Mutating an antibody Fv against a muconolactone isomerase domain-containing protein

The target was a muconolactone isomerase domain-containing protein from Bacteroidota: MARLSGKIRCNFAYTIKHKIMENQKNNIPDFTTPTTKILAIGRWTEKGLNPETRLPVMTKEVPATVRLYLTGAIEMWYVKPDLSGVVFIMNVADVDTAHQLLEKLPLGQAGMMEFDYTPLGPITPLRFLLSEEDAA

The starting Fv, with heavy (HC) and light (LC) chains each numbered sequentially: VH: EVQLVESGGGLVQPGGSLRLSCAASGLTLSNRIMSWVRQAPGKGLEWVSVFLDERNTSNADSVKGRFTISRDNSKNTLYLQMNSLRAEDTAVYYCARKVGMRGMAVWGQGTTVTVSS VL: DIQMTQSPSSLSASVGDRVTITCRASQSIDTWLNWYQQKPGKAPKLLIYAASNLESGVPSRFSGSGSGTDFTLTISSLQPEDFAIYYCQENYKLLTGKTFGPGTKVDIK

Every structure and binding outcome here came from computation rather than experiment.

The first variant changed HC K to V at position 98, HC M to L at 101 and LC Y to W at 92. Predicted affinity stayed about level, so the starting design was kept. HC L101 lay against target H99 and E103 but lacked methionine's backbone hydrogen bond to E103, and LC W92 only grazed target Q100, which tyrosine had held. Neither residue at HC 98 engaged the target steadily.

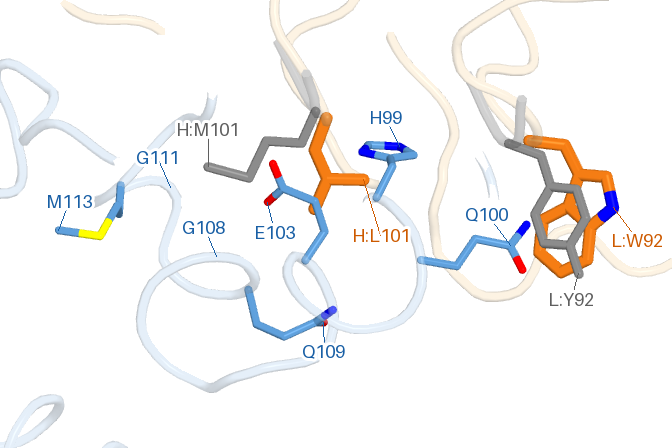
HC M to L at 101 and LC Y to W at 92 near target H99, Q100 and E103, with old side chains gray, new ones orange and target residues blue. Dashes in these pictures mark polar contacts in a single prediction; the text counts only contacts that most of the models share.

HC R to Y at position 55, HC G to R at 100 and LC S to H at 56 were predicted to weaken binding greatly. Originally HC R55 and G100 only brushed the target, while LC S56 hydrogen-bonded to target E46. No reliable complex emerged, so it is only an inference that arginine lacked room where glycine had sat.

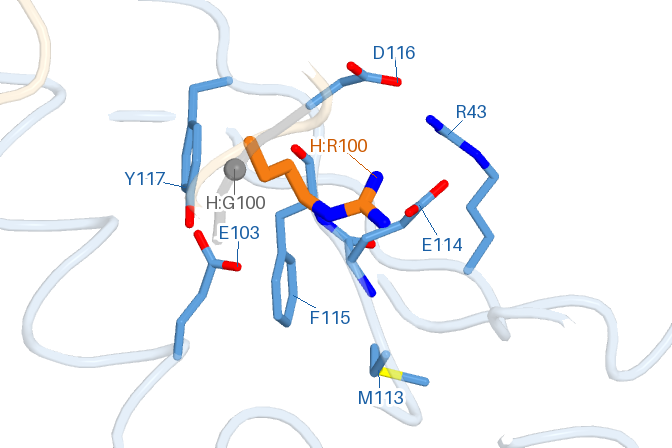
HC G to R at 100, overlaid on the earlier pose, near target E103 and F115.

With HC I to L at position 33 and LC S to D at 56, predicted affinity hardly moved, and neither mutation was kept. HC 33 lost a marginal contact with target V95. LC D56 replaced the hydrogen bond to target E46 with a like-charge encounter, perhaps offset by new contacts from LC L54 and L94 to target K47 and V95.

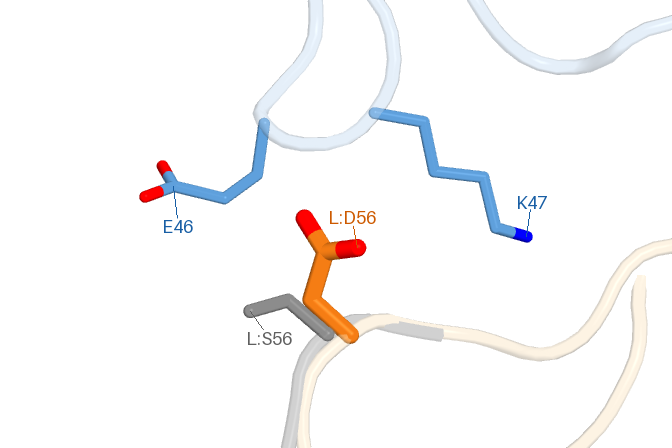
LC S to D at 56 beside target E46 and K47.

Three LC mutations, W to F at position 32, N to H at 53 and N to T at 91, gave a better predicted binder, which became the best design so far. LC F32 in CDR-L1 kept tryptophan's contacts with target H99, E103 and K104 and added Q100. LC H53 traded a hydrogen bond with target K47 for one to the Q109 backbone and rested against A110. LC T91 kept the backbone bond to target H99. A closer fit along these helical residues may have outweighed contacts lost by HC M101, though no mutation was tested alone.

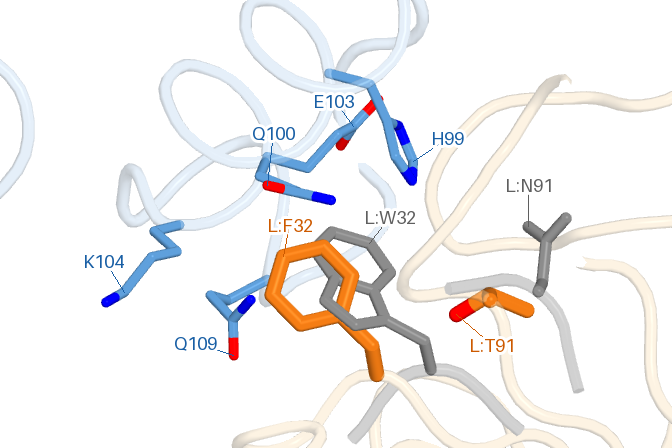
LC W to F at 32 and N to T at 91 by target H99, Q100, E103 and K104.

Next came LC E to P at position 55, T to V at 91 and Y to G at 92. Predicted affinity fell sharply, leaving no trustworthy model. LC T91 and Y92 had made backbone hydrogen bonds to target H99 and Q100. Glycine removed a ring and may have loosened CDR-L3, while proline could have distorted CDR-L2.

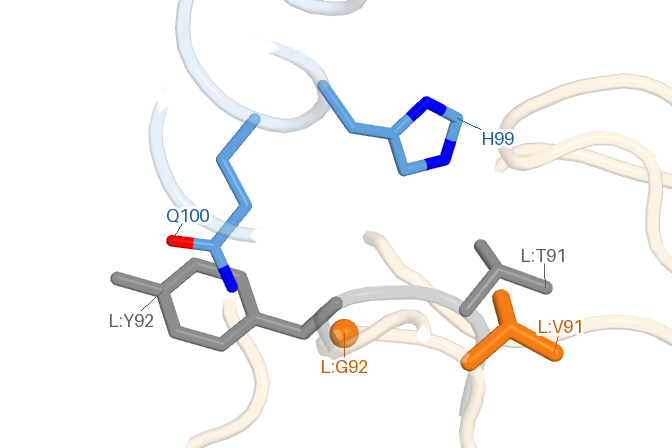
LC Y to G at 92 and T to V at 91 beside target H99 and Q100.

Pairing HC D to K at position 53 with LC Y to N at 49 made a poorer predicted binder. HC 53, previously peripheral, gained a salt bridge to target D116 and hydrogen bonds to Y117 and T118, but HC R32 lost its own bridge to D116. LC N49 gave up tyrosine's hold on target K47, A110 and G111. The new bonds apparently did not cover these losses.

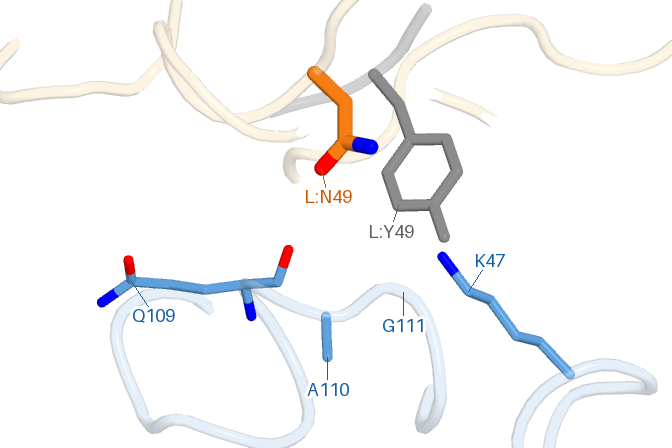
LC Y to N at 49 near target K47, Q109, A110 and G111.

After HC G to R at position 100, LC L to Y at 54 and LC K to E at 93, predicted affinity fell steeply, and the Fv could not be placed reliably. LC L54 had bonded through its backbone to target K47, and LC E93 may have repelled nearby target D96. Both variants with HC R100 fared badly, which cast suspicion on it without isolating it.

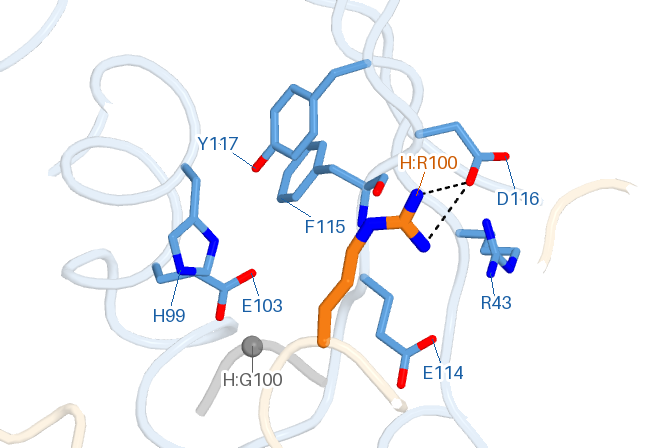
HC G to R at 100 near target H99 and E103.

HC M to R at position 101, LC F to D at 32 and LC L to E at 54 produced a far poorer predicted binder. HC R101 stayed against target E103 and added a hydrogen bond to the G108 backbone. However, LC D32 exchanged the ring's broad contact for a hydrogen bond to target Q100, and LC E54 lost the bond to target K47. Losing aromatic packing, with an acid placed near target E103, was a plausible cause.

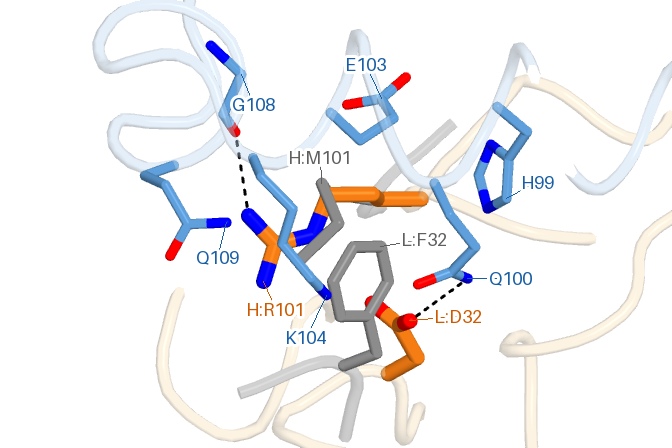
HC M to R at 101 and LC F to D at 32 around target Q100, E103 and G108.

With HC L to F at position 52 and LC Y to W at 92, predicted affinity rose, and both were carried forward. In CDR-H2, leucine had touched target P119, whereas phenylalanine also reached V95 and Y117, a hydrophobic patch suited to a ring. LC W92 kept the hold on target Q100 and added K104. The extra packing probably helped, though W92 had also appeared in a neutral variant.

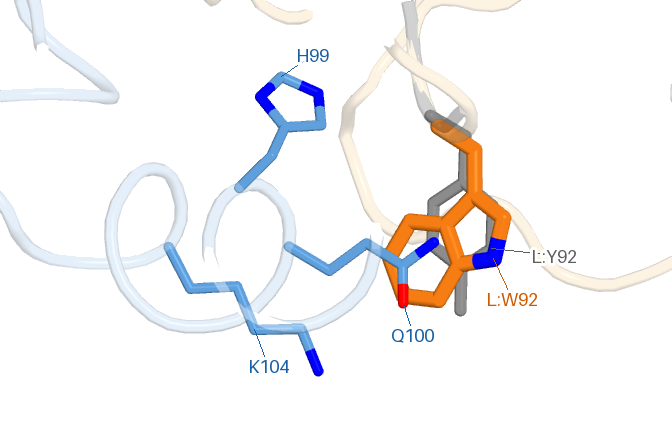
LC Y to W at 92 beside target H99, Q100 and K104.

HC V to R at position 99, LC T to D at 31 and LC F to W at 32 were predicted to weaken binding severely. HC V99 had rested on target E114, and LC T31 had hydrogen-bonded to target Q109. Without a dependable structure, contacts could not explain the result, and LC W32 had been tolerated in the starting design.

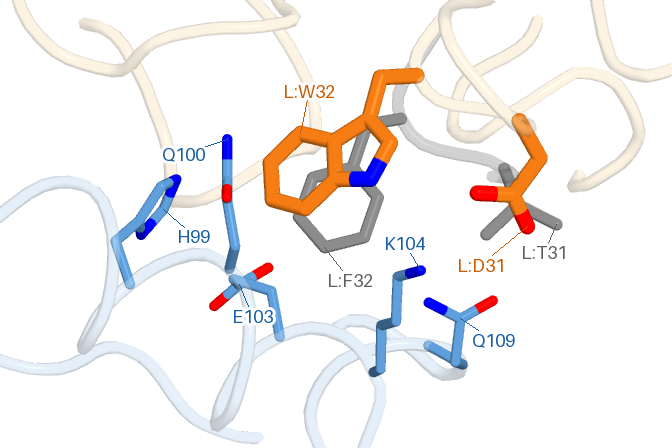
LC F to W at 32 and T to D at 31 near target E103, K104 and Q109.

Changing LC F to I at position 32, Y to R at 49 and K to R at 93 gave a much poorer predicted binder with no settled binding mode. LC K93 had leaned on target D96. A likelier source of damage was removing both rings, from beside target H99 to K104 and from A110 and G111.

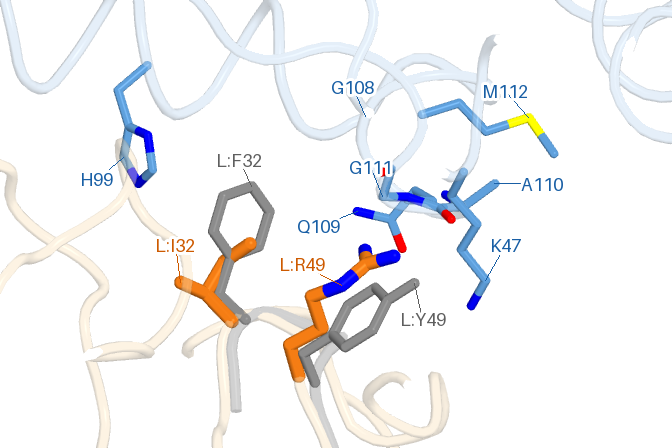
LC Y to R at 49 and F to I at 32, overlaid on the earlier pose, near target K47, H99 and A110.

HC V to R at position 99, LC Y to H at 49 and LC G to P at 97 were predicted to strengthen binding, making this the best design so far. HC R99 in CDR-H3 kept valine's contact with target E114 and added a salt bridge. In the framework, LC H49 exchanged tyrosine's contacts for a hydrogen bond to the target Q109 backbone. HC M101 also regained its bond to target E103. LC P97, like glycine, made no lasting contact. Charge pairing or a stiffer CDR-L3 may have contributed, but the effects could not be separated.

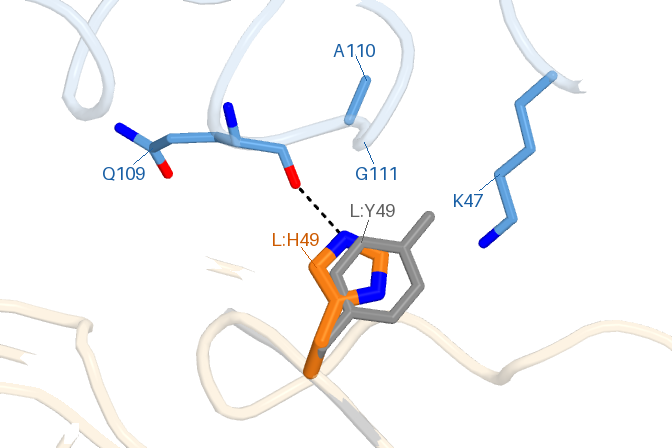
LC Y to H at 49 near target K47, Q109, A110 and G111.

Following HC R to S at position 32 and LC L to F at 95, predicted affinity fell heavily, and no credible complex formed. Serine could not reproduce arginine's salt bridge to target D116. Phenylalanine may have crowded the spot where leucine met target V95 and bonded through its backbone to D96.

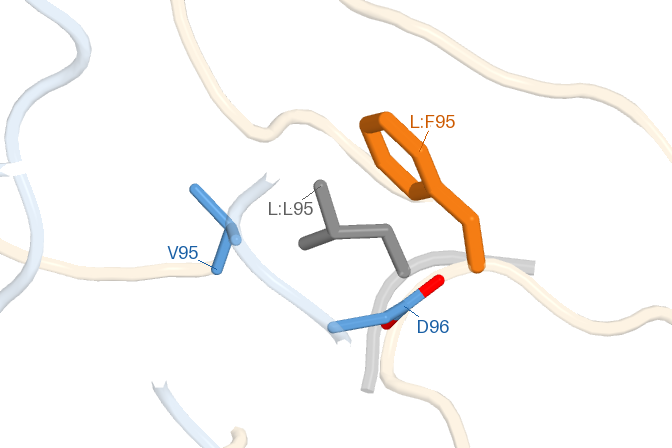
LC L to F at 95 beside target V95 and D96.

HC F to V at position 52 with LC W to L at 92 yielded a far poorer predicted binder whose placement was uncertain. The smaller side chains presumably covered less of target V95, Y117 and P119, and of Q100, respectively.

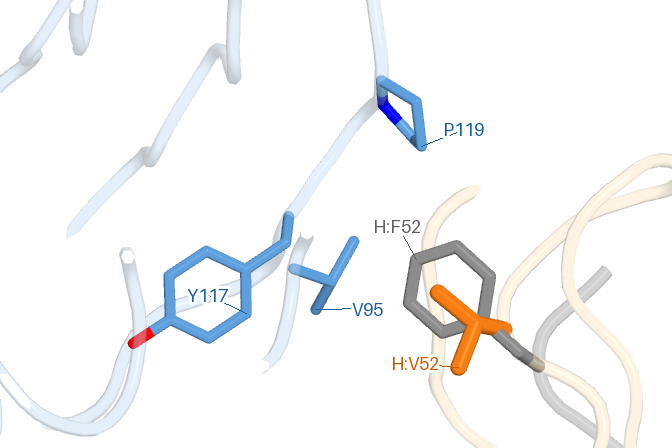
HC F to V at 52 by target V95, Y117 and P119.

The best design overall, a far better predicted binder than the start, carried HC F52 and R99 with LC F32, H49, H53, T91, W92 and P97: VH: EVQLVESGGGLVQPGGSLRLSCAASGLTLSNRIMSWVRQAPGKGLEWVSVFFDERNTSNADSVKGRFTISRDNSKNTLYLQMNSLRAEDTAVYYCARKRGMRGMAVWGQGTTVTVSS VL: DIQMTQSPSSLSASVGDRVTITCRASQSIDTFLNWYQQKPGKAPKLLIHAASHLESGVPSRFSGSGSGTDFTLTISSLQPEDFAIYYCQETWKLLTPKTFGPGTKVDIK

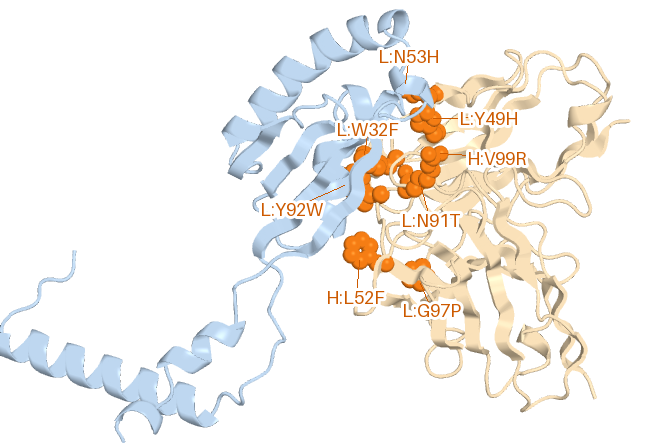
The final complex, with the target pale blue, the binder pale orange and mutated side chains as orange spheres.

The predictions favored aromatic rings at HC 52, over target V95, Y117 and P119, and at LC 32 and 92, along the helix bearing target Q100. They favored arginines at HC 32, 97, 99 and 102 facing acidic target E114 and D116, hydrogen-bonding side chains at LC 31, 49 and 53 around target Q109, and an intact CDR-L3 backbone bonding to target D96, H99 and Q100.

Mutations to avoid, all judged in combinations, included non-aromatic residues at LC 32, 49 or 92, valine at HC 52, arginine at HC 100, serine at HC 32 and extra bulk at LC 95. New polar bonds did not raise predicted affinity in the variants that gave up one of these rings.